A binder for this hotdog fold thioesterase from Erythrobacteraceae faced a chemically mixed surface, where aliphatic and aromatic side chains on helices and strands lay beside charged loops. The problem was to cover nonpolar groups without stripping water from polar ones and leaving them unpaired.

The target sequence was: MGLRMLDQHMNYRDMAHGGVLSTFADVAMSWQVHASEDPPLPVSTITLAVNFLAPARLGDWLVADMRIDRLGKRVAYCSGHILRGEEVLATATASFAVIRRI

The starting nanobody (VHH) was: QVQLQESGGGLVQAGDSLRLSCAASGRTSSIDGMGWFRQAPGKEREFVAASGSSTYYADSVKGRFTISRNNAKNTVYLQMNSLKPEDTAVYYCVAPIFILSIGGIQLFIAPYWGQGTQVTVSS

Backbone model:
Amino acid sequence: MGLRMLDQHMNYRDMAHGGVLSTFADVAMSWQVHASEDPPLPVSTITLAVNFLAPARLGDWLVADMRIDRLGKRVAYCSGHILRGEEVLATATASFAVIRRI
Amino acid sequence: QVQLQESGGGLVQAGDSLRLSCAASGRTSSIDGMGWFRQAPGKEREFVAASGSSTYYADSVKGRFTISRNNAKNTVYLQMNSLKPEDTAVYYCVAPIFILSIGGIQLFIAPYWGQGTQVTVSS
Repeated sequence: MGLRMLDQHMNYRDMAHGGVLSTFADVAMSWQVHASEDPPLPVSTITLAVNFLAPARLGDWLVADMRIDRLGKRVAYCSGHILRGEEVLATATASFAVIRRI
Repeated sequence: QVQLQESGGGLVQAGDSLRLSCAASGRTSSIDGMGWFRQAPGKEREFVAASGSSTYYADSVKGRFTISRNNAKNTVYLQMNSLKPEDTAVYYCVAPIFILSIGGIQLFIAPYWGQGTQVTVSS
């Protein structure tokens, strides 16, 4: 019981940590594409890959430093970093379906 | 797509006040919130204040600094009172800023940053 509870506690902490950073990366990169044109470009995530390099701590203020690597007619590609100050906590890459009005 | 221009920095003495301004230009129709970060020499960038659907302050400035906005001019202000030498930094304006709280962690998206304005507080 004790070992299983400790494992679940560690998993919850790690899983919540990873899920938070993954959601942040997805929203940050999709917003970059959405805001790149006027009127804004609706997008839908196709792929998201995140490397977790260091843990975020309770009370941290995190910055997503993301860029559009390529904006095509139908697909956009983004990458970047999640930072605490100048420390990189995660790297991310993503691709998005671009929805253009006709 | 958004350009940000900070102004109002300078050299002041401890206990003085200073007001920073930041005007957004370019594609400003979708700006939902604006904010301020700072970076002291040899230190990491740190959050100072944000004004969006709610107002947020770093603990180190709470009660001394006030953020306000003029939405018609797409301009954010930072009134800095009771300045201390520890407040010496380059102050960066950011816009838009979206603030998300998950699991007690504050997250923000700030795709555009100003060039910064220097604030120096002498003892």

All structures and binding outcomes were computed predictions, not measurements. Numbering ran sequentially along each chain rather than by an antibody scheme, and every mutation was made in the binder.

The first mutant, with leucine in place of Gln106 in CDR3, was predicted to be damaging relative to the starting design. The glutamine had made no persistent target contact, and the mutant could not be placed reliably, so the contacts did not explain the loss.

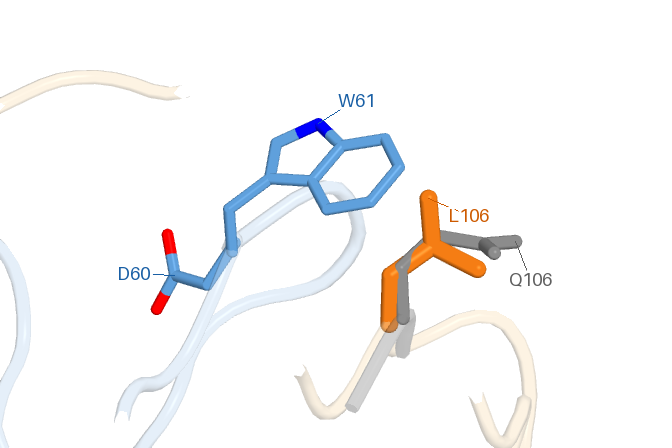
Leucine (orange) in place of Gln106 (gray), overlaid on the earlier pose, with target Asp60 and Trp61 (blue). The close-ups each come from a single predicted structure, whose polar contacts are dashed; the text goes by what most predictions agree on, which may be fewer bonds.

Glutamate in place of both Phe98 and Gln106 in CDR3 was predicted to be damaging. Phe98 had rested against target Trp31, and no dependable pose emerged for the mutant. A carboxylate would be a poor partner for an indole face, but the two mutations were not separated.

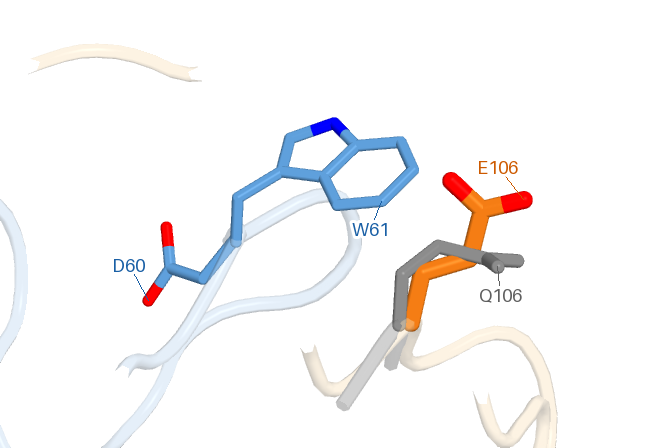
Glutamate in place of Gln106, overlaid on the earlier pose, with target Asp60 and Trp61.

Tryptophan in place of Phe98 was also predicted to be damaging, and the starting design remained the running best. The binding mode became uncertain. Aromatic character alone apparently did not suffice beside target Trp31, perhaps because the larger ring lacked room.

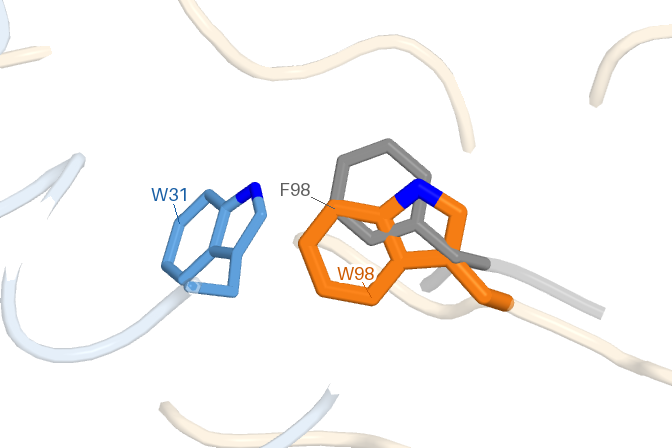
Tryptophan in place of Phe98, overlaid on the earlier pose, with target Trp31.

A CDR3 mutant with serine in place of Ile102 and leucine in place of Phe108 was predicted to be advantageous and became the running best. Ile102 had lain against target Thr23, whereas in the shifted pose the serine only grazed target Val20. Phe108 had lacked a steady partner, but the leucine met target Trp61 and Val63 and formed main-chain hydrogen bonds with target Leu62 and Ala64.

Elsewhere, binder Gly104 gained a backbone hydrogen bond with target Gly59, and framework Glu44 bonded to the backbone of target Glu86. Binder Arg27, Leu107 and Tyr112 lost their respective contacts with target Ala35, Val20 and Trp31. The pattern suggested that CDR3 now paired with a target strand, although this mutant could not show which mutation was responsible.

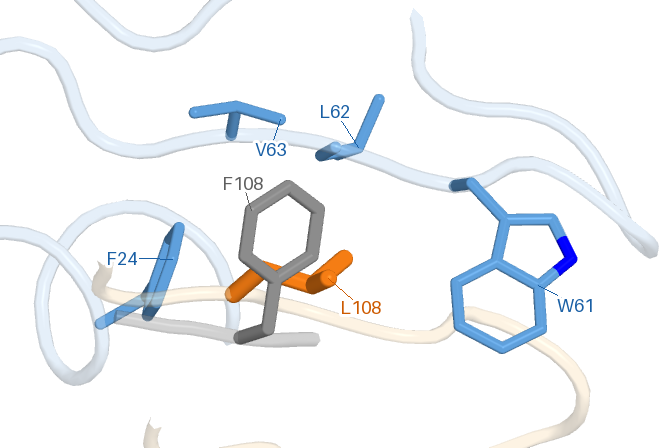
Leucine in place of Phe108, with target Phe24, Trp61, Leu62 and Val63.

Glutamate in place of Ile105 together with tyrosine in place of Ile109, both in CDR3, was predicted to be severely damaging. Ile105 had nestled among target Ala56, Arg57, Asp60 and Leu62, and Ile109 against Phe24, Val27 and Ala28 of the target helix. The mutant had no reliable pose. Repulsion from target Asp60, crowding at the helix, or both could have contributed.

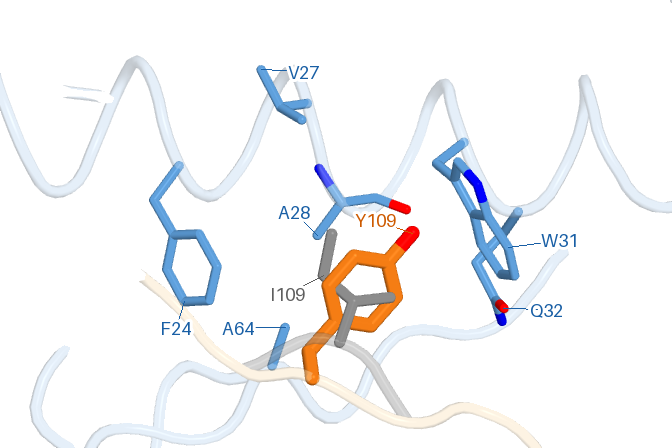
Tyrosine in place of Ile109, overlaid on the earlier pose, with target residues including Phe24, Val27 and Ala28.

In CDR1, tyrosine in place of Arg27 was predicted to be strongly damaging. The arginine had hydrogen-bonded to the backbone of target Ser36 and lain along target Glu37 and Asp38. Without it the complex was poorly defined, suggesting that a flexible cation suited this acidic loop better than a neutral ring.

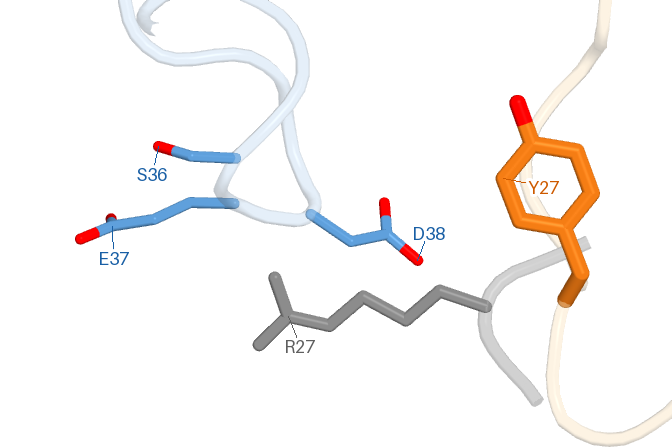
Tyrosine in place of Arg27, overlaid on the earlier pose, with target Ser36, Glu37 and Asp38.

Tyrosine in place of both Leu100 and Gly104 in CDR3 was predicted to be damaging. Position 100 went from no steady contact to brushing target Phe24 and Val27. Tyr104 kept the backbone bond to target Gly59 and added packing against target Leu58. These added contacts did not account for the decline, though losing glycine's conformational freedom may have strained the loop.

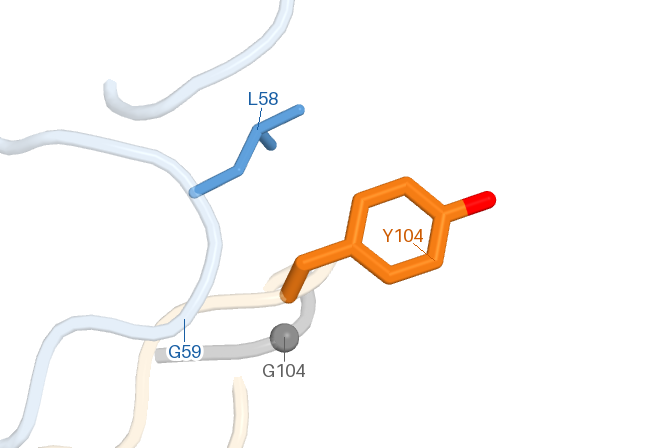
Tyrosine in place of Gly104, with target Leu58 and Gly59.

Leucine in place of Ser102, combined with arginine in place of Leu108, was predicted to be severely damaging. The serine had only skimmed target Val20, while Leu108 had covered target Trp61 and Val63. With no credible pose for the mutant, added bulk at 102 and a charge on that nonpolar patch both remained plausible causes.

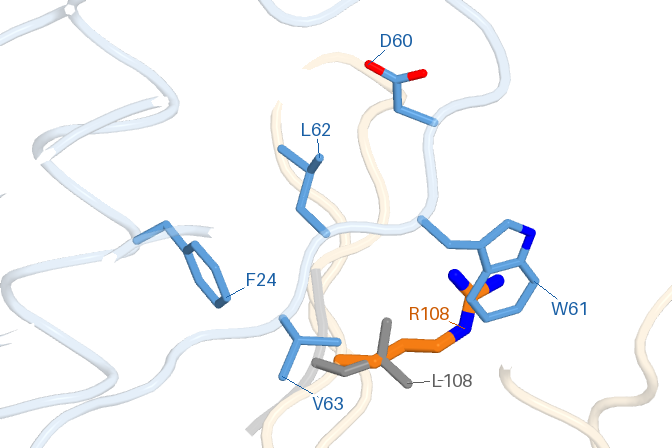
Arginine in place of Leu108, overlaid on the earlier pose, with target residues including Trp61 and Val63.

Tyrosine in place of Leu108, as a single mutation, was predicted to be damaging. The leucine's packing and backbone bonds along the target strand gave way to an uncertain placement. The ring's size or its hydroxyl, which is costly to bury unpaired, may have been at fault.

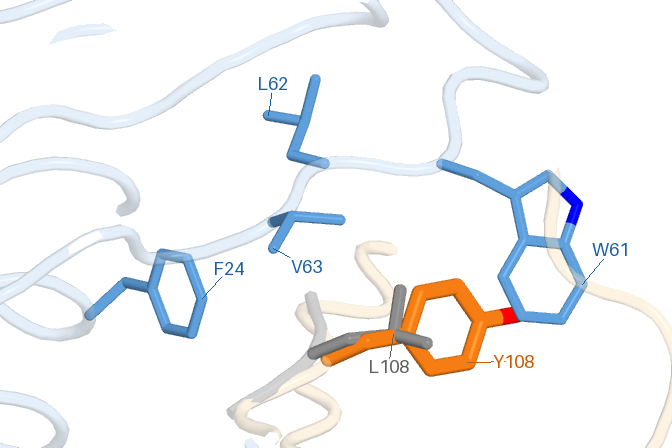
Tyrosine in place of Leu108, overlaid on the earlier pose, with target Phe24, Trp61, Leu62 and Val63.

Leucine in place of Phe98 was predicted to be advantageous and was carried forward. In the running best, Phe98 had no longer held a steady contact, whereas the leucine reached target Trp31. As the pose shifted, binder Ser29 gained a hydrogen bond to target Asp38. Binder Leu100 and Ser102 met target Val27 and Phe24, respectively, both of which binder Ile109 gave up. Given the earlier tryptophan and glutamate mutants, a compact nonpolar side chain seemed to fit best.

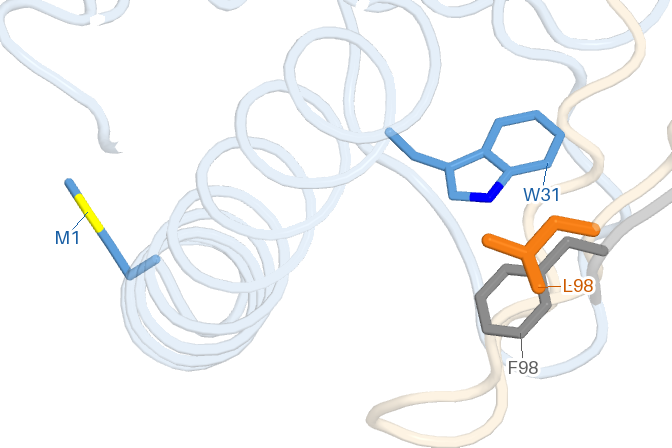
Leucine in place of Phe98, with target Met1 and Trp31.

At the next CDR3 position, glutamate in place of Ile99 was predicted to be strongly damaging. The isoleucine had made only glancing contact with target Trp61, too little to explain why the mutant lacked a settled pose. It may have supported the loop's own fold.

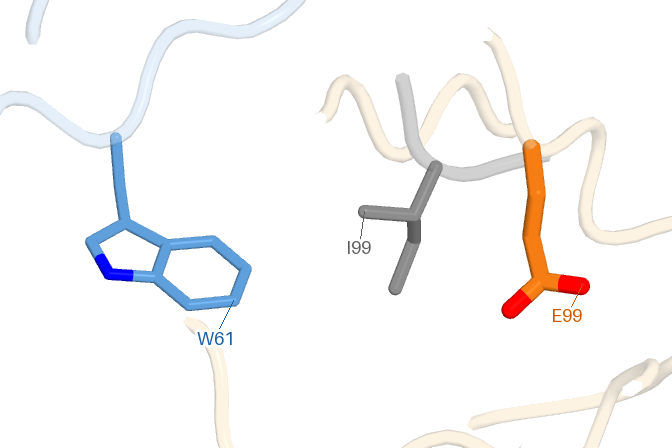
Glutamate in place of Ile99, overlaid on the earlier pose, with target Trp61.

Phenylalanine in place of Leu108 was predicted to be tolerated, with essentially no change, and the running best kept leucine. The ring retained contact with target Trp61 and the backbone bonds to target Leu62 and Ala64, but no longer covered target Val63. Binder Glu44 lost its contacts with target Glu86, including a close approach of like charges. This reversion suggested that leucine was not essential, and that tyrosine's earlier difficulty lay more in its hydroxyl than its ring, although the backgrounds differed.

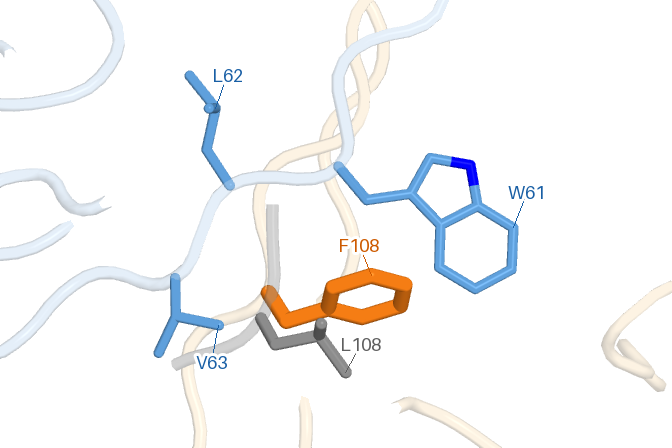
Phenylalanine in place of Leu108, with target Trp61, Leu62 and Val63.

A CDR3 mutant with proline in place of Leu107 and methionine in place of Pro111 was predicted to be severely damaging. Leu107 had bridged target Phe24 and the target strand from Leu62 to Ala64, while Pro111 had rested on target Trp31 and Gln32. No trustworthy pose remained. Proline, lacking an amide hydrogen, could have distorted the paired segment, and methionine could have loosened the loop.

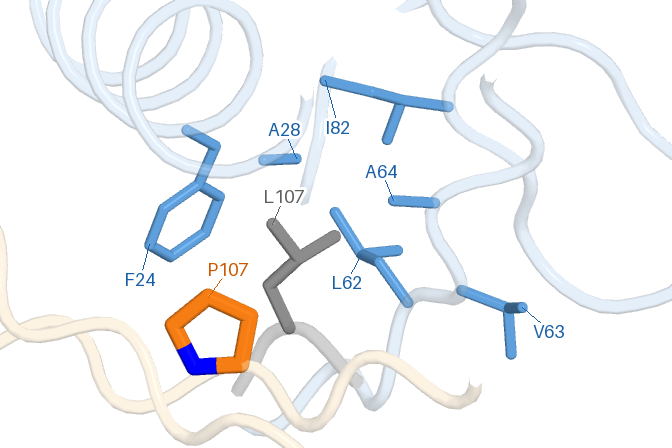
Proline in place of Leu107, overlaid on the earlier pose, with target residues including Phe24, Leu62 and Ala64.

Isoleucine in place of Pro96, at the base of CDR3, was predicted to be advantageous and joined the running best. The proline had touched target Trp31, yet the isoleucine had no steady target partner. In the shifted pose, binder Ile97 took up target Trp31, binder Ser102 settled on target Val20, and framework Gln39 hydrogen-bonded to target Glu86. Binder Ser29 and Glu44 lost their respective contacts with target Asp38 and Gly85. The benefit was probably indirect, perhaps from releasing proline's constraint on the backbone.

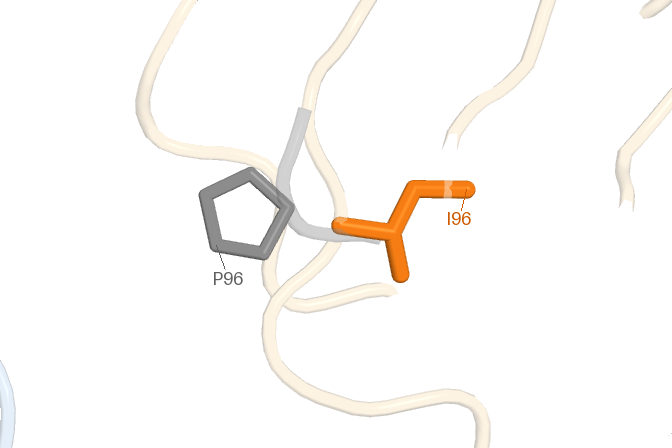
Isoleucine in place of Pro96, with the old binder overlaid on the new pose and no target residue near enough to draw.

Glutamine in place of Ile97 with valine in place of Leu107 was predicted to be strongly damaging. Ile97 had covered target Trp31, and Leu107 had reached target Leu21, Phe24 and Leu62. The mutant could not be positioned with confidence. One mutation added polarity and the other shortened a side chain, so either could have undermined nonpolar packing.

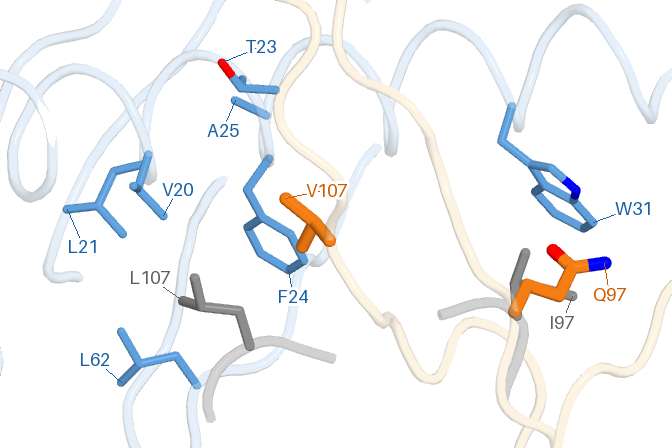
Glutamine in place of Ile97 and valine in place of Leu107, overlaid on the earlier pose, with target residues including Leu21, Phe24, Trp31 and Leu62.

Isoleucine in place of Ser102, a return to the starting residue, was predicted to be severely damaging. Both side chains contacted target Val20, but the pose shifted and binder Leu107 lost target Leu21. A small residue here may have let Leu107 seat fully. Together with the tolerated reversion at 108, this pointed to serine as the more important of those two paired mutations, at least in the later backgrounds.

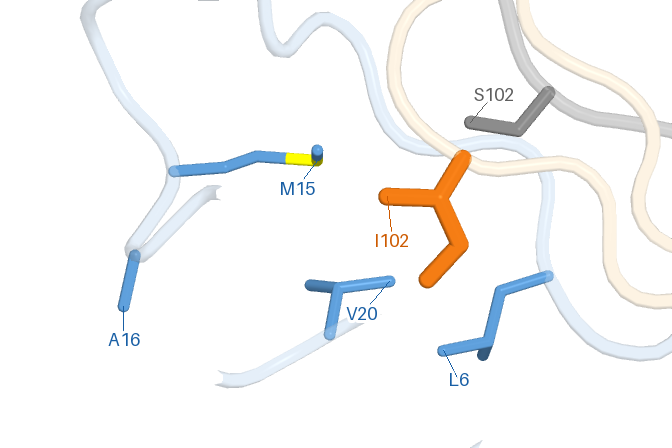
Isoleucine in place of Ser102, with target Leu6, Met15, Ala16 and Val20.

Phenylalanine in place of Tyr56 in CDR2, with glutamine in place of Ile105, was predicted to be strongly damaging. The binder adopted a different pose in which position 56 lost target Trp61. Position 105 left target Ala56, Arg57, Asp60 and Leu62 and merely brushed target Val20 and Thr23. As with glutamate, polarity at 105 was a plausible cause, but the missing hydroxyl at 56 could not be excluded.

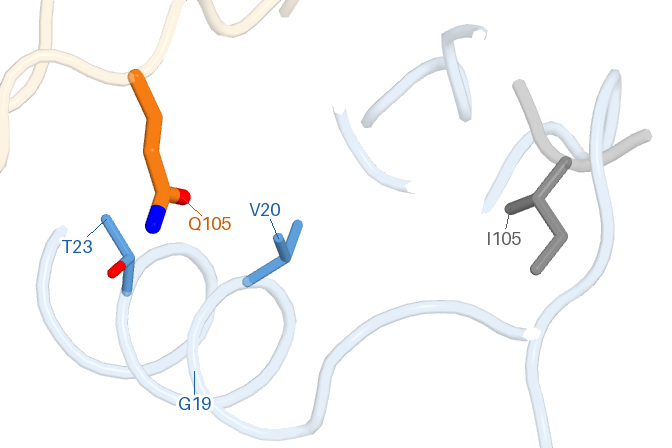
Glutamine in place of Ile105, with the old binder overlaid on the new pose beside target Gly19, Val20 and Thr23.

Histidine in place of Tyr56 with leucine in place of Pro111 was predicted to be severely damaging. The original residues had lain against target Trp61 and Trp31, respectively, and the mutant's placement was unresolved. Tyrosine and proline rings both stack well on indoles, so either replacement might have spoiled a fit.

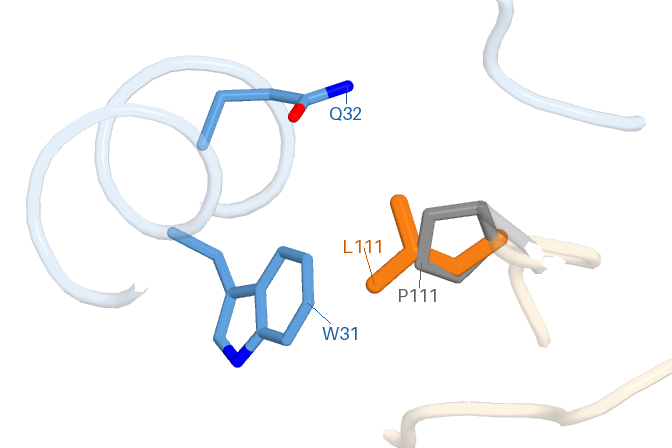
Leucine in place of Pro111, overlaid on the earlier pose, with target Trp31 and Gln32.

The best design overall carried isoleucine in place of Pro96, leucine in place of Phe98, serine in place of Ile102 and leucine in place of Phe108. Together these mutations were predicted to be highly advantageous over the start, and the interface was modelled with confidence.

Its sequence was: QVQLQESGGGLVQAGDSLRLSCAASGRTSSIDGMGWFRQAPGKEREFVAASGSSTYYADSVKGRFTISRNNAKNTVYLQMNSLKPEDTAVYYCVAIILILSSGGIQLLIAPYWGQGTQVTVSS

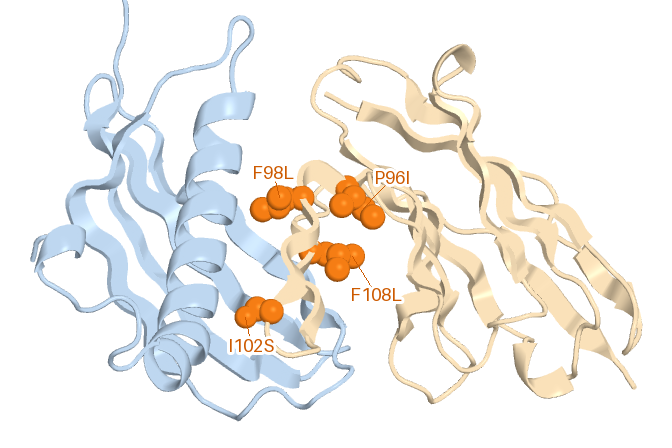
The final complex, with the target pale blue, the binder pale orange and the side chains that differ from the start as orange spheres.

Overall, the predictions favored a CDR3 that paired its backbone with the target, through binder Gly104, Gln106 and Leu108 against target Gly59, Asp60, Leu62 and Ala64. Aliphatic side chains flanked this pairing: Ile105 on the target loop, Leu107 between helix and strand, and Ile109 on the helix. Position 108 accepted leucine or phenylalanine. Binder Ile97, Pro111 and Tyr112 covered target Trp31, while binder Phe47 and Tyr56 lay against target Trp61. Framework Phe37 met target Val63, and framework Gln39 and Glu44 supplied hydrogen bonds to target Glu86.

The predictions also favored a small serine at binder position 102, leucine over aromatics at 98 and isoleucine over proline at 96, although the last two made no steady contact in the final complex. They disfavored bulk at 102, glutamate at 99, leucine at 106, and tyrosine at 27 or 108. On the weaker evidence of paired mutations, they also argued against polar residues at 97, 105 and 109, a shorter side chain or proline at 107, and replacing Tyr56, Gly104 or Pro111.